Designing a minibinder for a SAWADEE domain

A tryptophan on one strand of the target, a plant SAWADEE domain-containing protein, marks a broad site where aromatic rings mingle with charged side chains.

Target sequence: MEFEAKSARDGAWYDVATFLSHRSLETGDPEVLVRFSGFGPEEDEWVNVLKNVRQRSLPCESSECAAVLQGDLILCFQEGKEQALYFDARVLDAQRRRHDVRGCRCRFLVRYEHDQSEEIVPLRKICRRPETDYRLQQIHSGSTASMNAQKTGESEAPPAKIA

Starting binder, 70 residues in four helices: QSDENLSPEELKALISSYMAERYGPELELWKKRAKRREESSESSAYYLFRTFFQLLHRSKGYKEFLKKLQ

Structure prediction before any mutation:
Amino acid sequence: MEFEAKSARDGAWYDVATFLSHRSLETGDPEVLVRFSGFGPEEDEWVNVLKNVRQRSLPCESSECAAVLQGDLILCFQEGKEQALYFDARVLDAQRRRHDVRGCRCRFLVRYEHDQSEEIVPLRKICRRPETDYRLQQIHSGSTASMNAQKTGESEAPPAKIA
Amino acid sequence: QSDENLSPEELKALISSYMAERYGPELELWKKRAKRREESSESSAYYLFRTFFQLLHRSKGYKEFLKKLQ
């Protein structure tokens, strides 16, 4: 399992290369010292393990656009004038479109949690969280619905062998 | 206890136990899917892309990078 951690410097999520130390405080949440991927020890941070460390988000493939629903928490690439980083965002709306040979054409209105700004983004800027994936798996498993009409690449396999 | 000299693998296991308590069955399904993706070169390219922009930000090189795209 790979991890990501939220940096206190900018509120963005960064890949964890390794954990260096753990501390439990009598008051407050436990903390872990994080080495970020691609950075040296000068960038190490103590982070709240319960709030600011999590399983690494998974980039969406074209076949997974149906898995991104209104209200979902996602990790989204925000390109700005001062920085381009991955921040938590909520999906406010999804505009479904037919895919073409190049992939998913859907568009998603998102609100970034750190600055409350809104942006319309394509699927390639979105990474999914475990909560979203598990919930959609349960919904689709119960209905056995097909996703073939909008797919241009690998998708969740049709549940042909679901009991 | 909290002052134990844990190895990186032991720390990873401890952090994973916090995640297992939070997610339960969701985490097991996610681990299976994430493992398959992490073995893919396409997923590796995404994570290298993330690291590149993180490095630009922390080195304060992002604005200079944007100028090169003009």

Every structure and outcome here comes from computation, not from an assay. Each mutant is built on the working design, the best so far, and compared with it. All swaps are in the binder, and target residues are marked as such.

Problem: Do I15V and P25V make a better or a worse binder?

Solution: A far better one is predicted, and both swaps enter the working design. In helix 1, valine keeps isoleucine's hydrophobic contacts with target F3, F19 and V49 but drops target V32. Position 25 has no steady contact either way, though removing proline may stabilize helix 2. Neither swap can be credited alone.

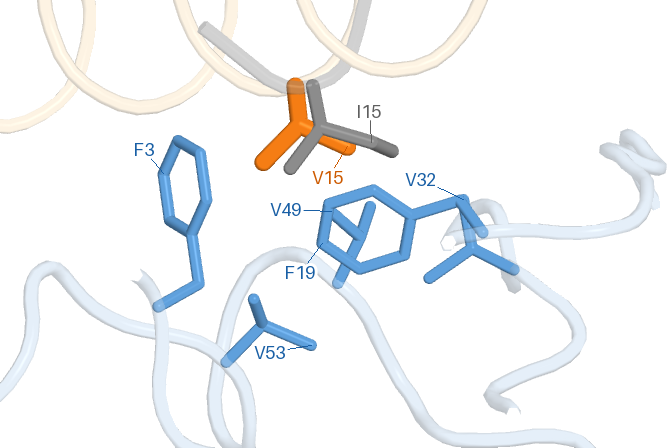
I15V, with the old side chain gray, the new one orange, and target F3, F19, V32 and V49 blue. The close-ups each come from a single predicted structure, whose polar contacts are dashed; the text counts only contacts that most of the models share.

Problem: Which way does binding move with S2D and R22Y?

Solution: Sharply downward, in the prediction. S2 only grazes target H22, while R22 forms a salt bridge with target E131 that tyrosine cannot make. That loss may matter, but the mutant cannot be placed reliably.

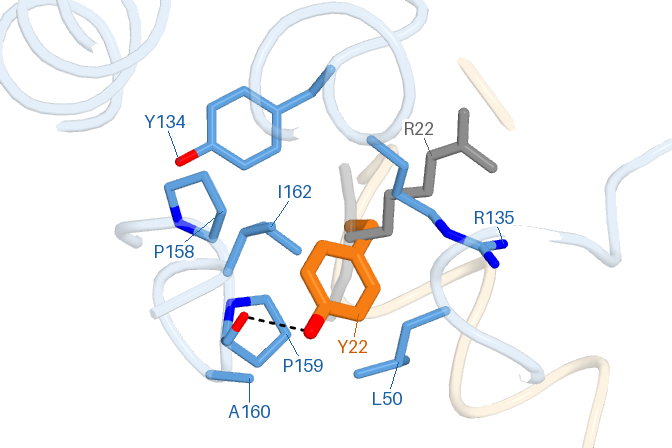
R22Y, with target L50, Y134 and R135.

Problem: Are R50Q and L55Y likely to hurt the interaction?

Solution: Yes, the predicted harm is large. R50 pairs with target E4 and D15, and L55 rests against target G38 and F39. No dependable pose emerges, so lost charge and added bulk are only possible causes.

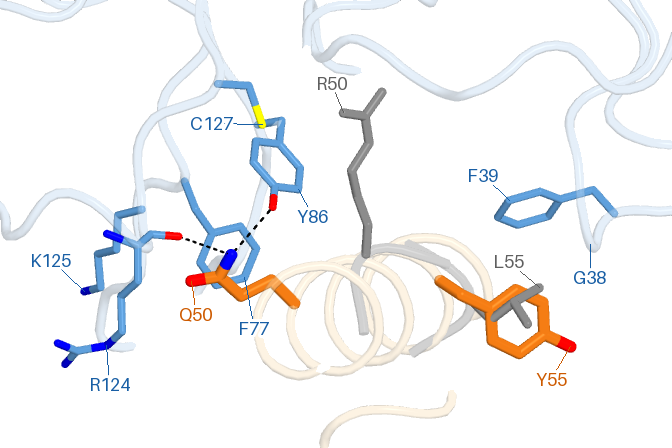
R50Q and L55Y, with target G38, F39, F77 and Y86.

Problem: Is a colleague right to expect poorer binding from F53R?

Solution: No, predicted binding is comparable, and F53 stays. Arginine still lies against target F77, trading contact with target A84 for a salt bridge to target E79. The gain and loss may cancel.

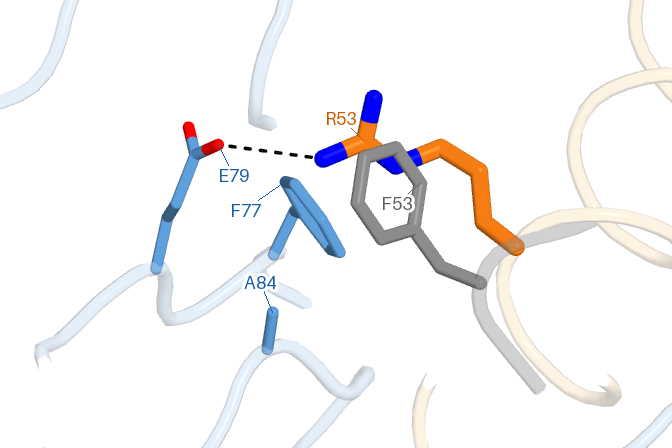
F53R, with target F77, E79 and A84.

Problem: Does R33E give a better or a worse binder?

Solution: A better one is predicted, and the swap is kept. Arginine leans on target Y134, whereas glutamate meets target L58, and binder M19 gains contact with target F3. E33 also sits near the like-charged target E64, so the contacts explain the gain only partly.

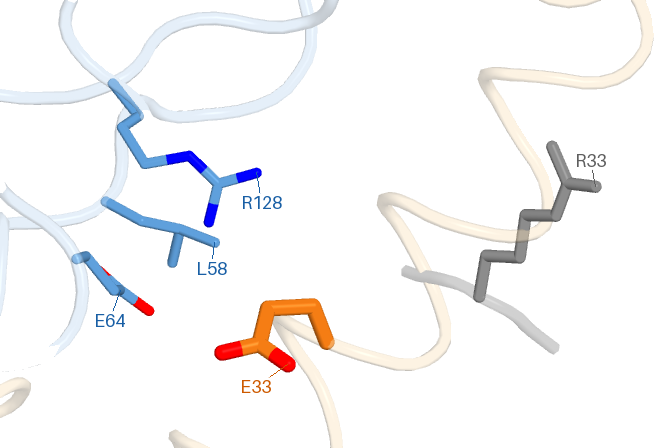
R33E, with the old binder overlaid on the new pose beside target L58, E64 and R128.

Problem: In which direction do D3E and T51I shift binding?

Solution: Downward, as modelled. D3 has no steady partner, while E3 brushes target H22 and R23. Position 51 grazes target D15 and, as isoleucine, target S37 too. Such faint contacts do not explain the decline.

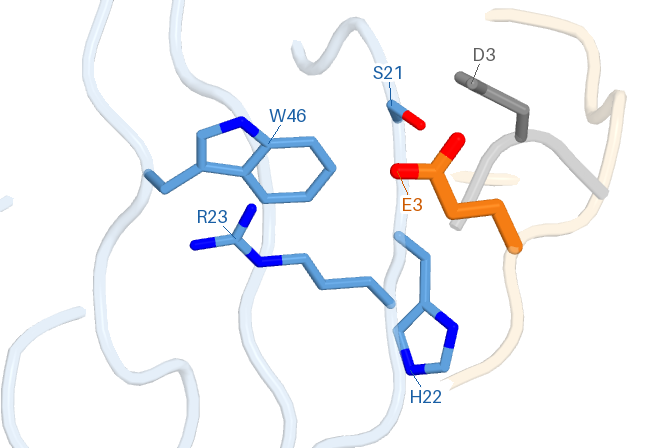
D3E, with the old binder overlaid on the new pose beside target H22 and R23.

Problem: Would A34R with R58K weaken the interaction?

Solution: Yes, it is predicted to weaken. R34 gains a salt bridge to target E2 and a hydrogen bond to target Q55. K58 touches target G38 and F39 but loses arginine's hydrogen bonds to target S7 and Y14 and salt bridges to target D10 and E43. Lysine's single amine probably cannot sustain that network, though either swap could be responsible.

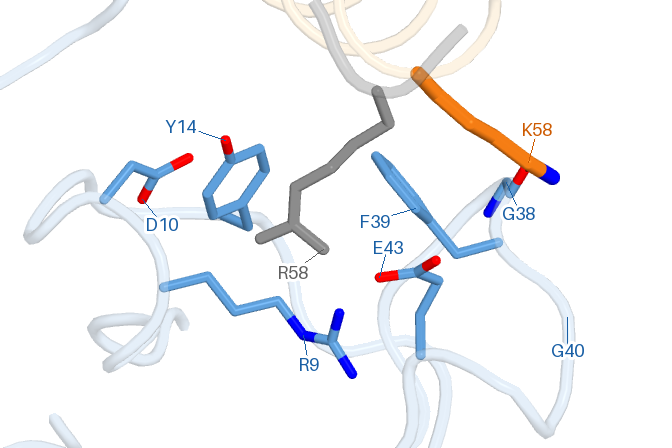
R58K, with target D10, Y14, G38, F39 and E43.

Problem: A colleague expects poorer binding from L11F with H57L. Is that so?

Solution: Yes, predicted binding is far poorer. F11 keeps leucine's contacts, target F19 through H22. L57 touches only target A84, giving up histidine's hydrogen bonds to target D10 and Q83, and binder Y62 loses its bond to the target G80 backbone. These polar losses seem the likelier cause.

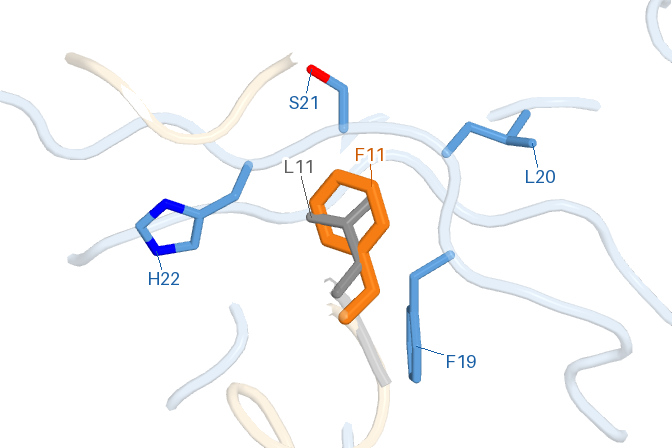
L11F, with target F19, L20, S21 and H22.

Problem: Is the A34F mutant a better or a worse binder?

Solution: Far worse, by prediction. Alanine just reaches target L58, while phenylalanine presses against target E2, R56 and L58. More contact need not help: the ring may crowd the place where helix 2 settles.

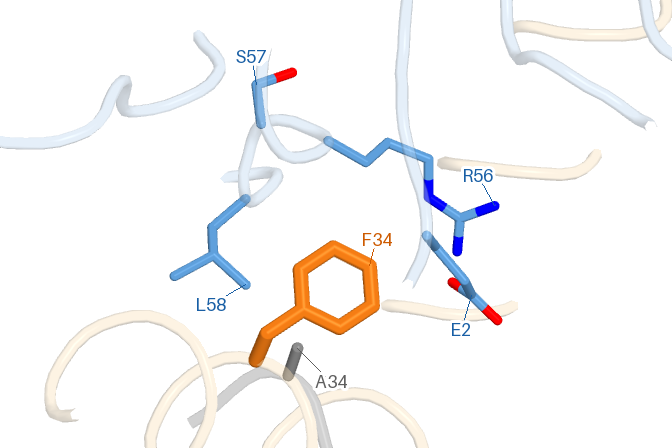
A34F, with target E2, R56 and L58.

Problem: Where do E33N and H57W take binding?

Solution: Steeply downward, as computed. N33 leaves target L58 for target Y134 and Q137. W57 spreads over target E82 through L85 without histidine's hydrogen bonds. The binder shifts on the target, perhaps to accommodate the larger ring.

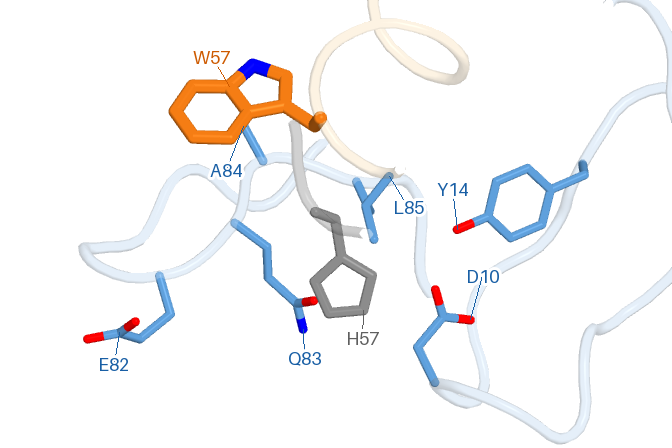
H57W, with target D10, E82, Q83 and L85.

Problem: Should D3N and A34V be expected to do harm?

Solution: Yes, a large loss is predicted. N3 gains hydrogen bonds to target H22 and S24, and V34 sits more fully against target L58, but binder H57 loses its bond to target D10. Branched valine suits helices less than alanine and may also crowd this spot.

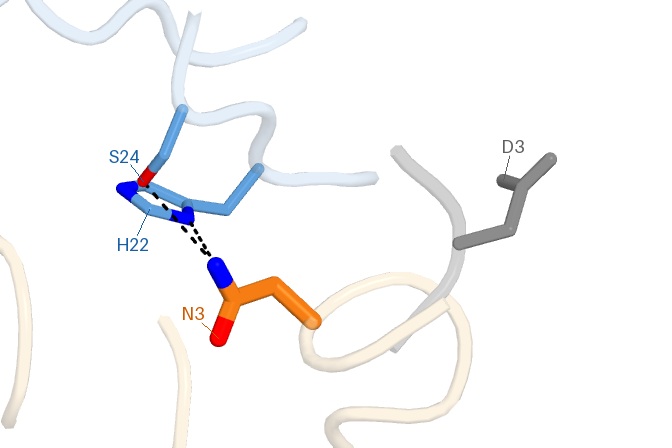
D3N, with the old binder overlaid on the new pose beside target H22 and S24.

Problem: Do Y23F and K31E reduce binding, as a colleague suspects?

Solution: Yes, the prediction agrees. Without its hydroxyl, the ring at 23 keeps target P130 and E131 but exchanges target R54 and T132 for Q55. Position 31 moves from skimming target Q55 to touching target M1. Tyrosine may fit these polar surroundings better, but the swaps cannot be separated.

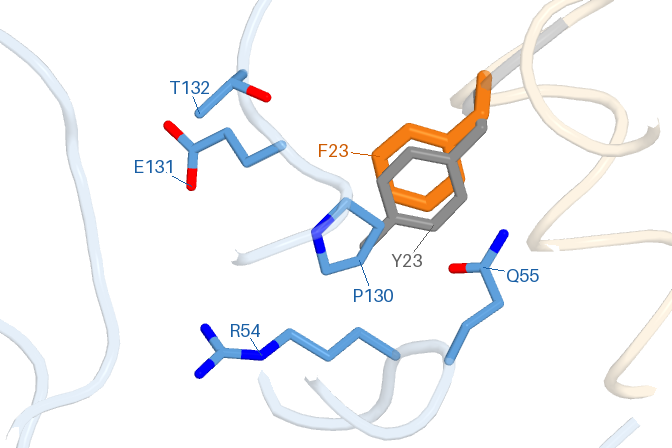
Y23F, with target R54, Q55, P130, E131 and T132.

Problem: Do L11Q and Y46V leave the binder better or worse?

Solution: Much worse, as modelled. Polar Q11 holds target F19 and S21 but releases target L20 and H22. V46 retains only target P59, losing tyrosine's hydrogen bond to target S57 and contacts with target Y86 and C127. Thinner packing at both patches plausibly contributes.

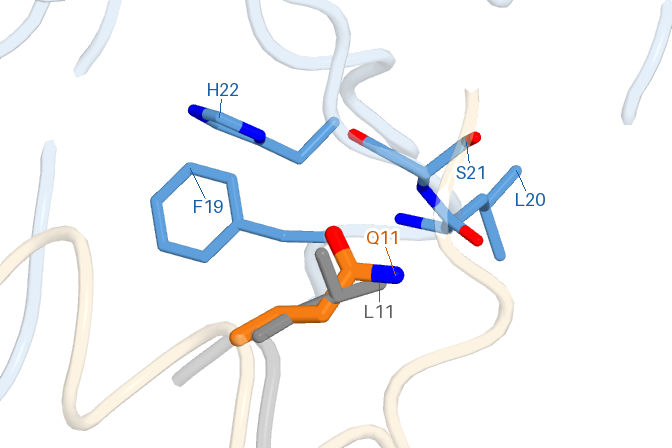
L11Q, with target F19, L20, S21 and H22.

Problem: How does binding change with M19K and E26F?

Solution: It is predicted to fall a long way, with no trustworthy pose. M19 nestles against target F3, V53 and R54, and E26 touches target E131. Lysine would bring charge into a largely nonpolar patch beside an arginine, a possible cause.

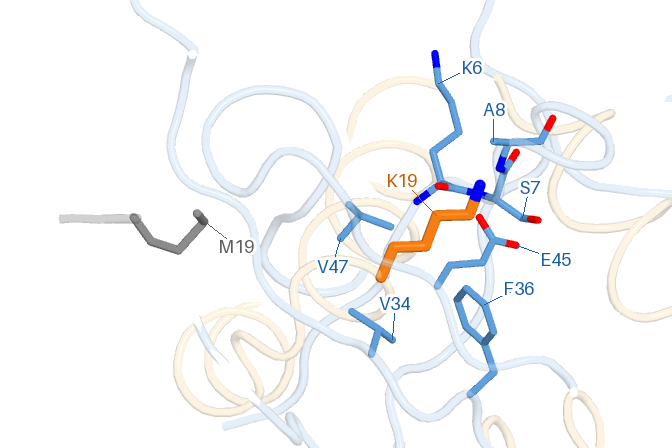
M19K, with the mutant overlaid on the earlier pose beside target K6, V34, F36 and E45.

Problem: Are Q54N and L66I likely to damage the interaction?

Solution: No, they are predicted to help, and both are carried forward. The shorter N54 keeps the hydrogen bond to the target W13 backbone and the contacts with target Y14 and F39. I66 gives up leucine's light touch on target G80 and K81. Binder Y46 and K63 gain packing against target S57 and E82 respectively, so the benefit may be indirect.

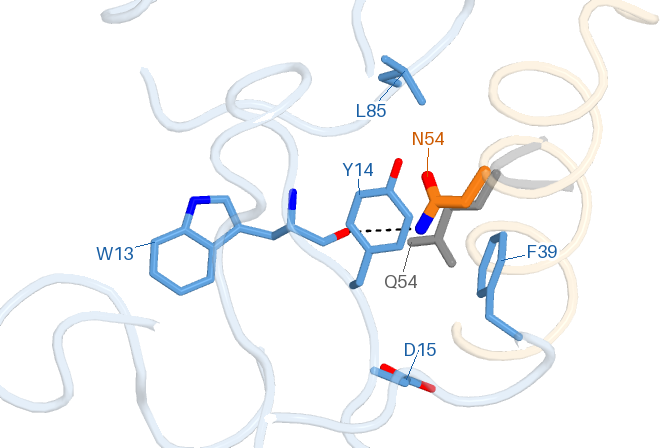
Q54N, with target W13, Y14 and F39.

Problem: Is a colleague justified in expecting weaker binding from R22W and Y47D?

Solution: Yes, predicted binding is far weaker, and the pose is uncertain. In the working design, R22 and Y47 hydrogen-bond to the target backbone at L50 and S57 respectively, and Y47 lies against target R56. Bulky tryptophan and short aspartate probably cannot reproduce these contacts.

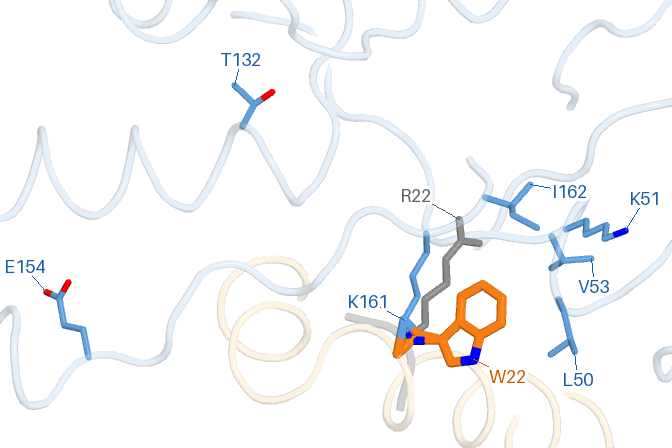
R22W, with target L50, K51, V53 and T132.

Problem: Do A34S and R50L produce a better or a worse binder?

Solution: A far worse one is predicted. Serine, like alanine, scarcely meets target L58. Leucine forfeits arginine's salt bridge to target E4, hydrogen bond to target S57 and packing against target W13 and Y86, landing by target P59 and R124 as the binder shifts. Losing arginine is the likelier cause, consistent with the mutant carrying R50Q.

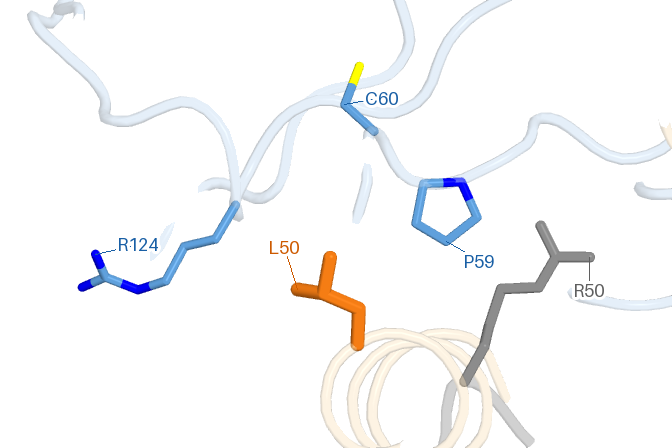
R50L, with the old binder overlaid on the new pose beside target P59, C60 and R124.

The best design overall carries I15V, P25V, R33E, Q54N and L66I. It is predicted to bind far better than the start, with a confidently modelled interface.

Final sequence: QSDENLSPEELKALVSSYMAERYGVELELWKKEAKRREESSESSAYYLFRTFFNLLHRSKGYKEFIKKLQ

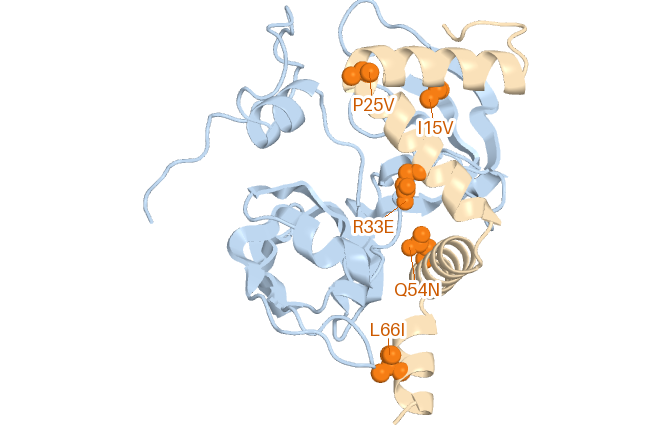
The final complex, with the target pale blue, the binder pale orange, and side chains that differ from the start as orange spheres.

The predictions favor nonpolar side chains at binder positions 11, 15 and 19, covering the patch around target F3 and F19, followed by arginine at 22 and tyrosine at 23. In helix 2 they favor small alanine at 34 and glutamate over arginine at 33. W30 and R37 make extensive contacts there, though neither is varied.

In helix 3 they favor tyrosines at 46 and 47 near target S57, arginines at 50 and 58 to pair with target acids and lie against target rings, and hydrogen-bonding N54 and H57. Position 53 accepts phenylalanine or arginine. They argue against bulk at 34, polar or charged residues at 11 and 19, and swaps that strip the polar bonds at 50, 57 and 58. Most of these preferences come from paired swaps, so those at 33, 34 and 53 are the most direct.